Biochemist: Which surface of the target does this nanobody cover? The target is the Hypervirulence associated protein TUDOR domain-containing protein from Burkholderiaceae, possibly just one domain of it.

Target sequence: MNQRLKPHDPVAWQTPQGETHGQVTRVIKHATTVRGRHVAASPEAPSYEVQSAKSGKHAVHRASALHKRSGR

Starting nanobody: QVQLVESGGGVVQAGGSLRLSCAASGSTSSIYSMAWYRQAPGNVRRLVAAIIVKSGSTNYEDSVRGRFTISRDNAENTVSLQMNSLKPEDTAIYYCNVETEDHVYEEEEDSWGQGTQVTVSS

Predicted complex (target, then binder):
Amino acid sequence: MNQRLKPHDPVAWQTPQGETHGQVTRVIKHATTVRGRHVAASPEAPSYEVQSAKSGKHAVHRASALHKRSGR
Amino acid sequence: QVQLVESGGGVVQAGGSLRLSCAASGSTSSIYSMAWYRQAPGNVRRLVAAIIVKSGSTNYEDSVRGRFTISRDNAENTVSLQMNSLKPEDTAIYYCNVETEDHVYEEEEDSWGQGTQVTVSS
Repeated sequence: MNQRLKPHDPVAWQTPQGETHGQVTRVIKHATTVRGRHVAASPEAPSYEVQSAKSGKHAVHRASALHKRSGR
Repeated sequence: QVQLVESGGGVVQAGGSLRLSCAASGSTSSIYSMAWYRQAPGNVRRLVAAIIVKSGSTNYEDSVRGRFTISRDNAENTVSLQMNSLKPEDTAIYYCNVETEDHVYEEEEDSWGQGTQVTVSS
């Protein structure tokens, strides 16, 4: 499941509080810091910053944890 | 959920050494990387050193390169930070944290331990 996502793609993912949804806000292709957290990433294995539409909170996940949503 | 406990801090003279330890427990089976951060009074918390578990690849803040060494103890899901040639500027609370294979960061559940204080006096 090597999907490639881009900013504004609608996605769903699991949180400790259950499934949420939102959109991709940033594609991370190099090691960086997000909100004080180190994120290991590469062009071949990017990570994605996402924002929940339910809570407004941010997360960073790998593509395998994100499910692109269709149609809204 | 991964719980982390930092230890090994203390008061030391400039030029001295300390070894910090970070023990991970809980859902540790897919830890991808472990890292040390520090926060001095009045400053933001920032990365000091990180290690990718599988490859052993390391990354260091420029100001600590050559003086600090991050290493992993395979037996106990622990990571250590050997700090040599300590300077007063290294005074801070030191924290560890992890990245897992399927989860990097979730703001709703982002948490930090109490940390371990390192104080370097001249």

Structural biologist: It covers the target strands around R37 to V39 and K57 to H61, plus neighboring loops, a surface mixing basic and nonpolar side chains. CDR3 makes most of the contacts, with help from CDR1 and the framework. Numbering is sequential along each chain, with no antibody scheme. Every structure and binding outcome here is predicted, and nothing is measured.

Biochemist: With the starting design as the reference, what does E99->L in CDR3 do?

Structural biologist: It is disfavored by the calculation. The binder's E99 forms a salt bridge with target R62 and a hydrogen bond to the backbone of target A40. Leucine's side chain can do neither, which may explain why the variant has no reliable pose.

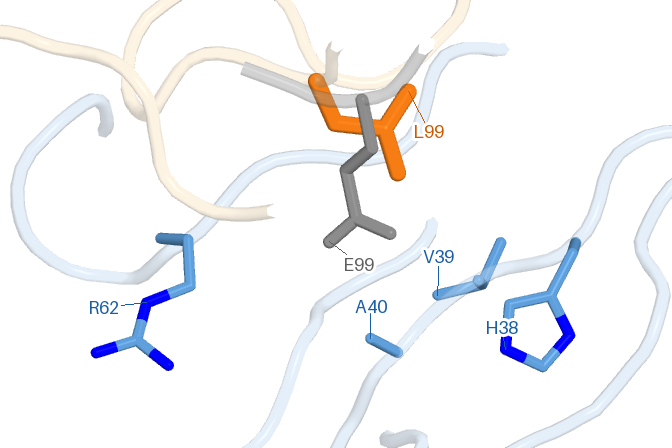
E99->L near target H38, V39, A40 and R62, with the old side chain gray, the new one orange and target residues blue. Only one of the repeated predictions is pictured each time, with dashes for its possible hydrogen bonds; the text goes by what most predictions agree on, which may be fewer bonds.

Biochemist: And Y32->L, in CDR1?

Structural biologist: That is computed to be favorable, and it becomes the reference. Leucine rests against target R62, as tyrosine does. Elsewhere, binder A50 and I52 gain packing on target H38 and A40, respectively, and E99 gains a hydrogen bond to H38. Some contacts go, including the hydrogen bond from binder N97 to target R37. The smaller side chain may let the binder settle differently.

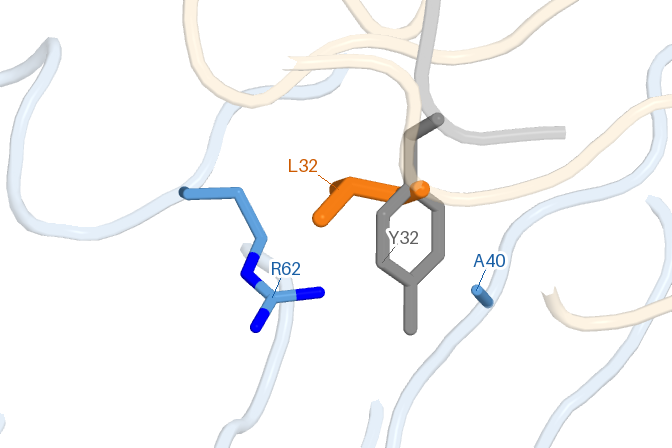
Y32->L beside target A40 and R62.

Biochemist: What about S33->N/E99->N?

Structural biologist: The pair is strongly disfavored by the calculation. S33, in CDR1, only grazes target H38, whereas E99 lies against target H38, V39 and A40, hydrogen-bonding to H38 and the A40 backbone. The variant cannot be placed with confidence. Asparagine may be too short at 99 or too bulky at 33, but the effects cannot be separated.

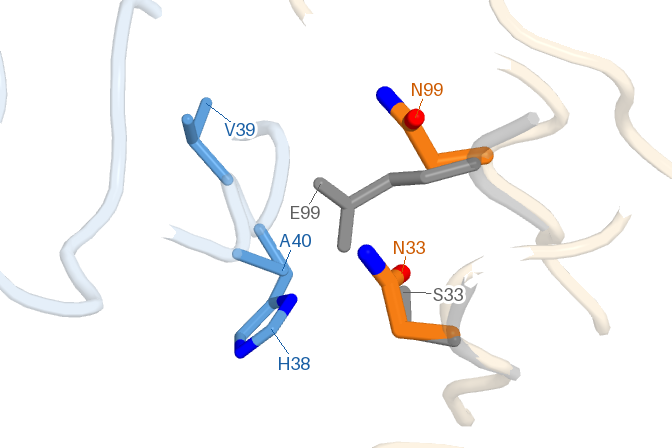
S33->N/E99->N laid onto the reference pose, with target H38, V39 and A40.

Biochemist: Further along CDR3, how does Y105->D fare?

Structural biologist: It is computed to be highly unfavorable. The tyrosine packs against target R35, R37, A59 and V60, and its backbone pairs with that of V60. With aspartate, no dependable pose emerges. A negative charge might seem suited to the arginines, but this site apparently needs a broad side chain covering nonpolar surface.

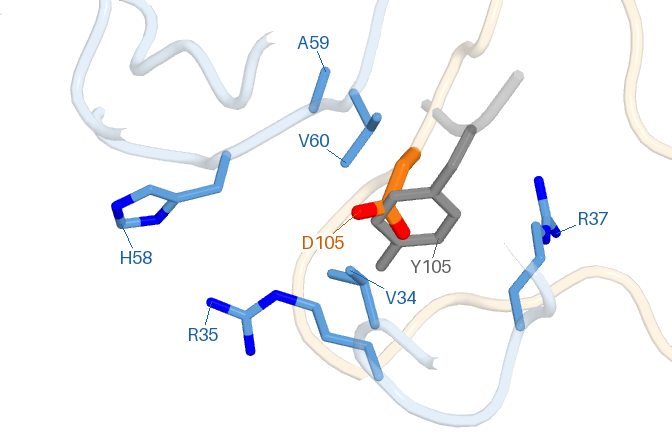
Y105->D among target V34, R35, R37, A59 and V60.

Biochemist: And Y105->G?

Structural biologist: The calculation strongly disfavors it, and the binding mode becomes uncertain. Glycine could in principle keep the backbone bond to target V60, but it removes all the ring's packing and loosens the chain. Backbone pairing alone seems insufficient.

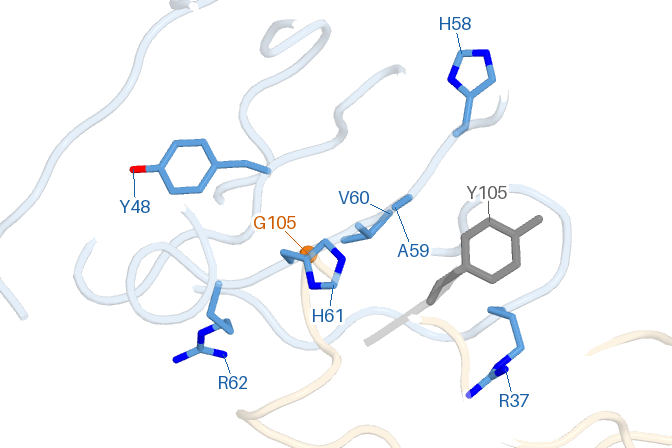
Y105->G laid onto the reference pose, near target R37, A59 and V60.

Biochemist: What happens next door with E106->G?

Structural biologist: This substitution is computed to be unfavorable. The glutamate hydrogen-bonds to target W13 and H61 and lies against A59 and H61. The glycine variant has no trustworthy placement, perhaps because it gives up those side-chain contacts and makes CDR3 more flexible.

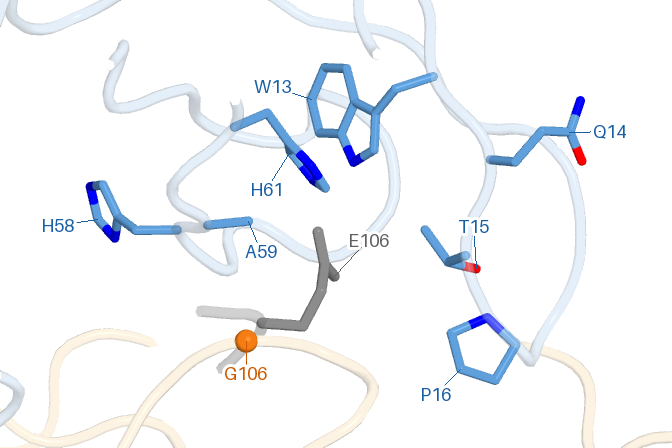
E106->G near target W13, A59 and H61.

Biochemist: And E107->G?

Structural biologist: That is heavily disfavored by the calculation. E107 packs against target K57 and H58 and bonds to the H58 backbone, partly through its own backbone. With glycine the pose is unresolved. A side chain here probably helps hold CDR3 extended along the target strand.

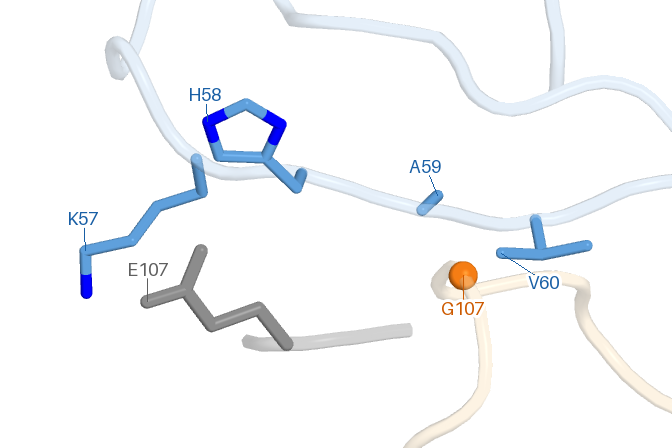
E107->G laid onto the reference pose, with target K57, H58, A59 and V60.

Biochemist: What does E99->W give?

Structural biologist: A result computed to be very unfavorable, with no convincing pose. Tryptophan offers more surface, but it cannot accept hydrogen bonds as the carboxylate does, and it may not fit where glutamate lies along target H38, V39 and A40.

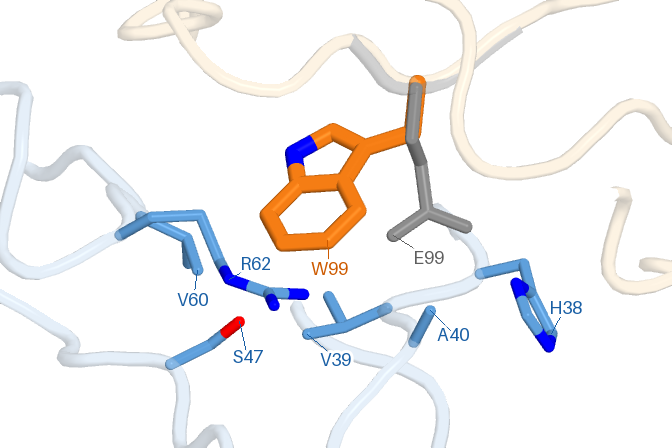
E99->W laid onto the reference pose, near target H38, V39, A40 and R62.

Biochemist: How about D102->L/E106->D, both in CDR3?

Structural biologist: The pair is computed to be about neutral, so the reference stays. D102 only skims target H61 and A65, while leucine packs against S64 and A65 and bonds to H61 through its backbone. The shorter D106 keeps target A59 but loses the hydrogen bonds to W13 and H61. Binder V104 gains backbone pairing with target V60, and E99 loses its hold on H38. Gains and losses may cancel.

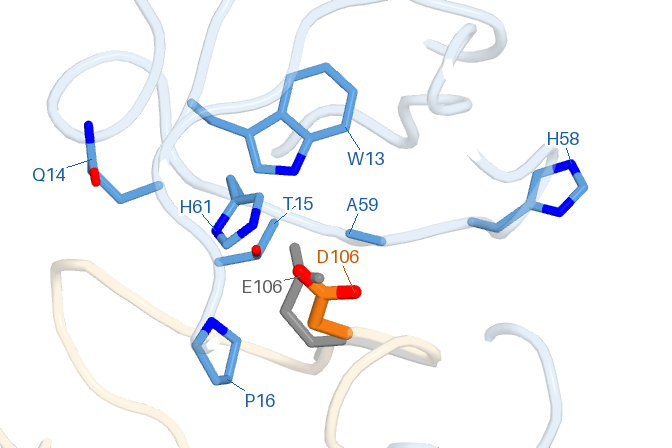
E106->D near target W13, A59 and H61.

Biochemist: And L32->I/E106->K?

Structural biologist: Together they are strongly disfavored by the calculation, and no clear pose remains. Lysine puts a positive charge where glutamate bonds to target W13 and H61, on an already basic surface. Isoleucine branches closer to the backbone than leucine, which could disturb packing on target R62. Either or both could be responsible.

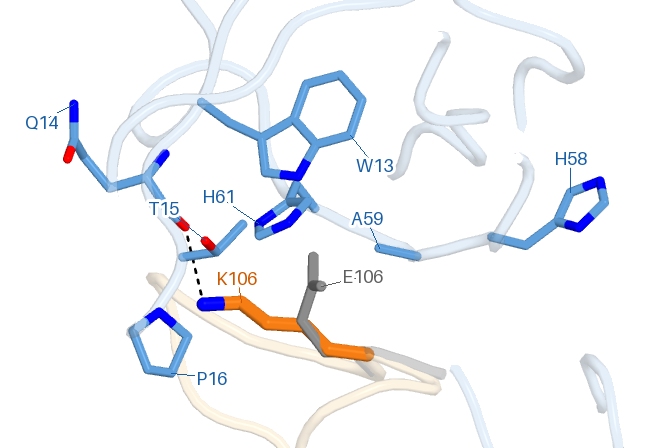
E106->K near target W13, A59 and H61.

Biochemist: What about D110->E, late in CDR3?

Structural biologist: The calculation finds essentially no change, and it is not carried forward. Aspartate forms a salt bridge with target R37, whereas the longer glutamate has no consistent target contact. Binder E106 also loses its packing on target A59. That bridge therefore looks dispensable in this setting.

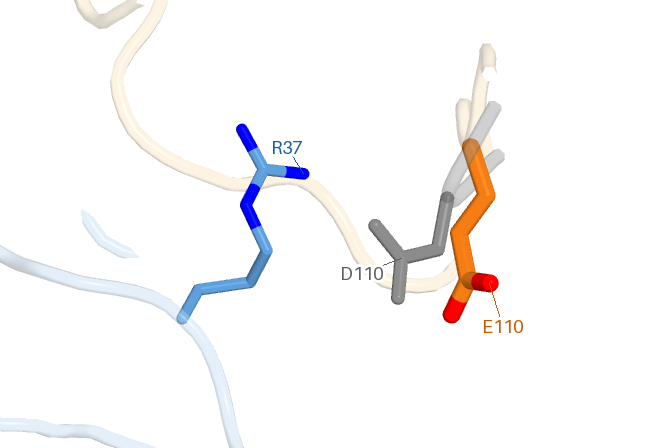
D110->E beside target R37.

Biochemist: In CDR2, what does I52->A do?

Structural biologist: It is computed to be unfavorable. Isoleucine packs against target A40, and with alanine the binder's placement is in doubt. A methyl group is presumably too short to maintain that nonpolar contact.

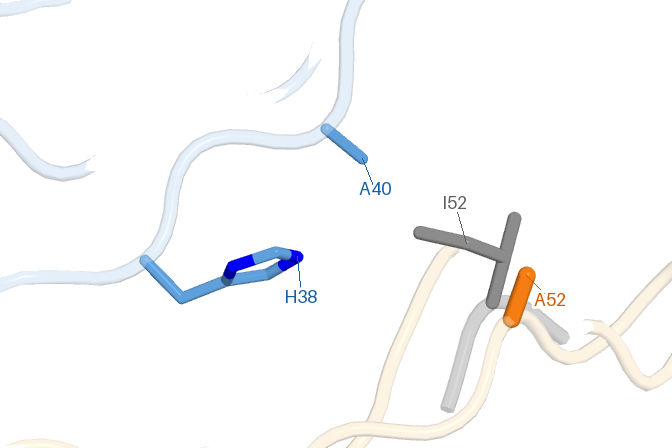
I52->A near target H38 and A40.

Biochemist: And S33->A?

Structural biologist: This one is favored by the calculation and becomes the reference. Serine brushes target H38, and alanine brushes both H38 and A40, while binder E99 loses its packing on A40. These contacts do not really explain the gain. Possibly it helps to remove a hydroxyl that has no bonding partner on the target.

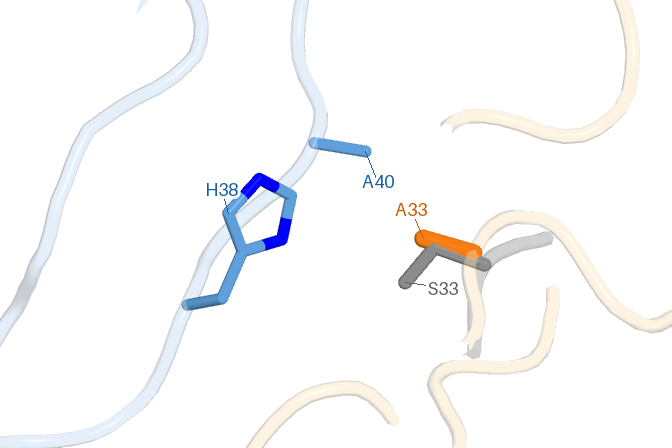
S33->A near target H38 and A40.

Biochemist: With A33 in place, how does E99->W fare?

Structural biologist: It is again computed to be highly unfavorable. Glutamate still bonds to target H38 and the A40 backbone and packs on H38 and V39, while tryptophan yields no credible pose. Trimming position 33 evidently does not make the ring acceptable.

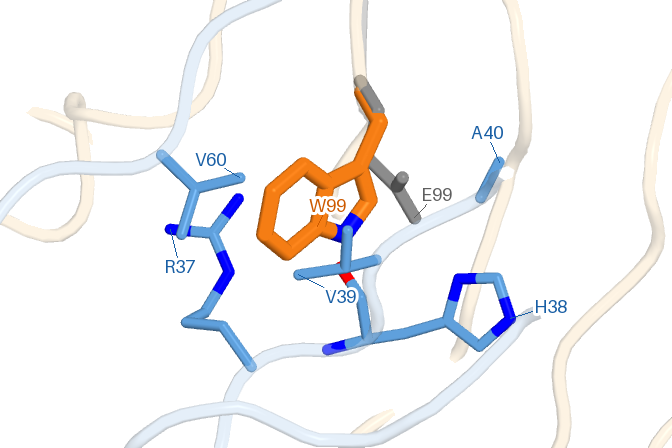
E99->W laid onto the reference pose, near target H38, V39 and A40.

Biochemist: What about Y105->F?

Structural biologist: The calculation favors it, making it the reference. Without the hydroxyl, the ring trades target R35 and A59 for V34 and V39, keeping R37, V60 and the backbone pairing. It seems to sit better among the valines. Binder E107 also gains a salt bridge with target R35, H103 packs on H61, and the E101 backbone bonds to S64, though E108 loses its bond to S55.

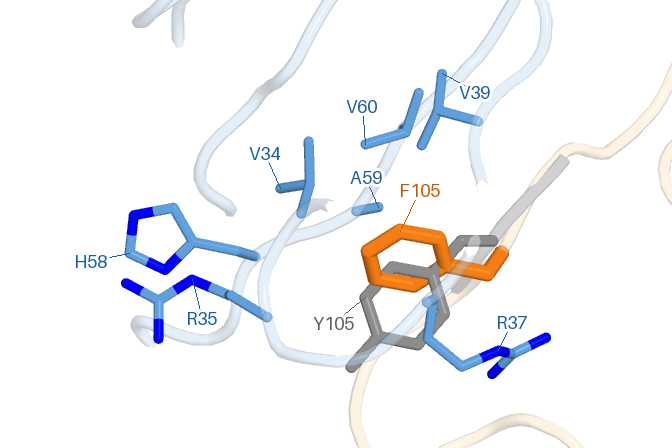
Y105->F among target V34, R35, R37, V39, A59 and V60.

Biochemist: And I52->L/F105->Y?

Structural biologist: That combination is disfavored by the calculation. Leucine packs on target A40, which isoleucine now touches only lightly. Tyrosine returns to target R35 and A59, leaving V34 and V39, and the salt bridge from binder E107 to R35 disappears. This fits a preference for phenylalanine, although the leucine's own effect is unknown.

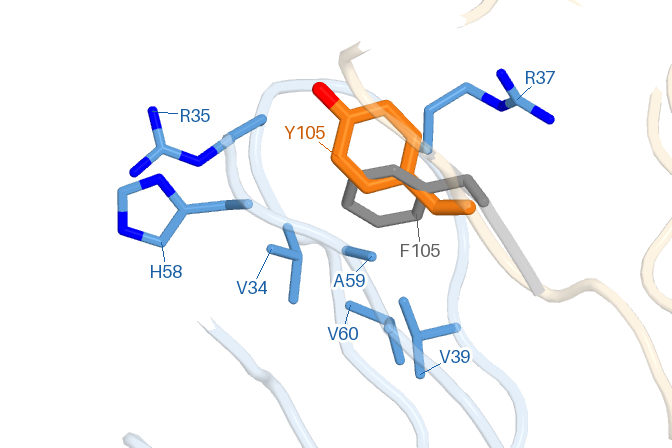
F105->Y among target V34, R35, R37, V39, A59 and V60.

Biochemist: How does L32->F do?

Structural biologist: It is computed to be unfavorable. Phenylalanine reaches target A40 as well as R62, and binder N97, V98 and V104 gain contacts with target R37. However, F105 loses target V39, and the E101 backbone loses its bond to S64. Since tyrosine also trails leucine, a ring here may shift the binder into a poorer fit.

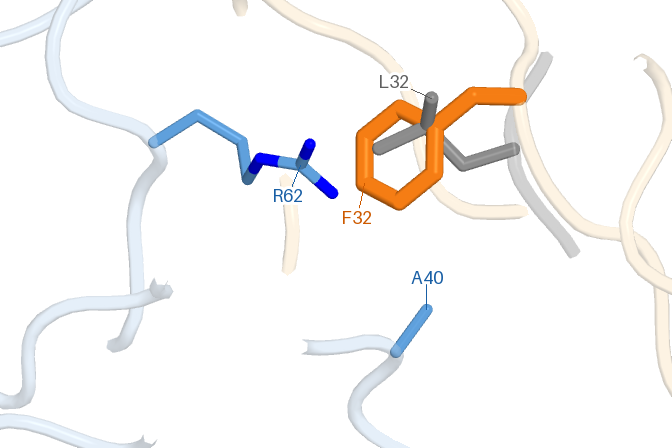
L32->F beside target A40 and R62.

Biochemist: And T100->N, in CDR3?

Structural biologist: It is disfavored by the calculation. Threonine makes only glancing contact with target R62, and asparagine has no lasting contact. Binder N97 gains packing on target R37, but the E101 backbone again loses S64. The effect may be indirect, through the shape of the loop.

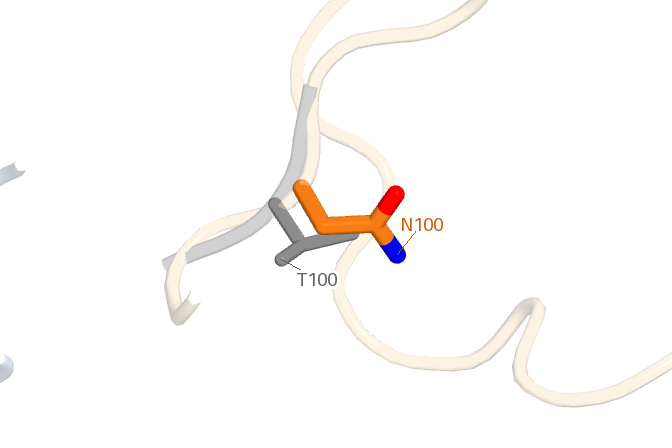
T100->N, with no target residue close enough to be drawn.

Biochemist: What about E107->D/E109->Y?

Structural biologist: The pair is computed to be favorable and becomes the reference. Aspartate keeps the salt bridge with target R35 and the packing and backbone pairing with H58, but gives up K57. At 109, glutamate touches only target Q17, while tyrosine spreads across T15, P16 and Q17. Binder V104 and F105 lose target V39, and V104 loses its backbone pairing with V60. Aromatic packing against proline is a plausible benefit, but neither substitution is tested alone.

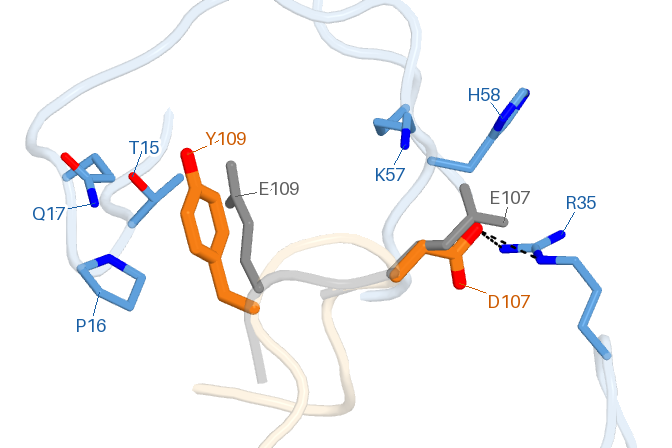
E107->D/E109->Y with target T15, P16, Q17, R35, K57 and H58.

Biochemist: Which design comes out best overall?

Structural biologist: That one, carrying Y32->L/S33->A/Y105->F/E107->D/E109->Y. It is strongly favored by the calculation over the start, and its interface is predicted with confidence.

Final nanobody: QVQLVESGGGVVQAGGSLRLSCAASGSTSSILAMAWYRQAPGNVRRLVAAIIVKSGSTNYEDSVRGRFTISRDNAENTVSLQMNSLKPEDTAIYYCNVETEDHVFEDEYDSWGQGTQVTVSS

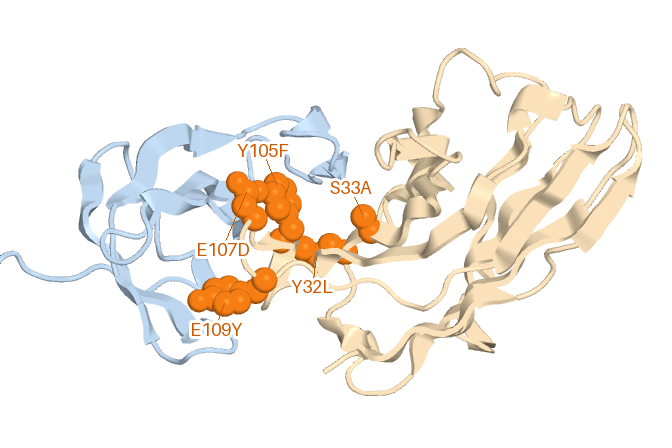
The whole final complex, with the target pale blue, the binder pale orange and the side chains that differ from the start as orange spheres.

Biochemist: So what does this target want from a binder?

Structural biologist: The predictions favor a CDR3 running along the target strand from H58 to V60, held by backbone pairing at binder positions 105 and 107. Position 105 wants an aromatic ring against target V34, R37 and V60, preferably phenylalanine. Glutamate suits 99, where it bonds to target H38 and A40, and 106, where it reaches W13 and H61. An acid at 107 meets target R35, and aspartate there does well in combination with tyrosine at 109 over P16.

Outside CDR3, they favor leucine at 32 against target R62, alanine at 33, and more than a methyl group at 52. Framework Y37, L47 and W112 cover target R37 and H38, though they are never varied.

The predictions argue against glycine at 105 to 107, aspartate at 105, leucine or tryptophan at 99, asparagine at 100, and rings at 32. On this basic surface, acids appear to help where they reach a specific partner, while the valine patch calls for nonpolar packing.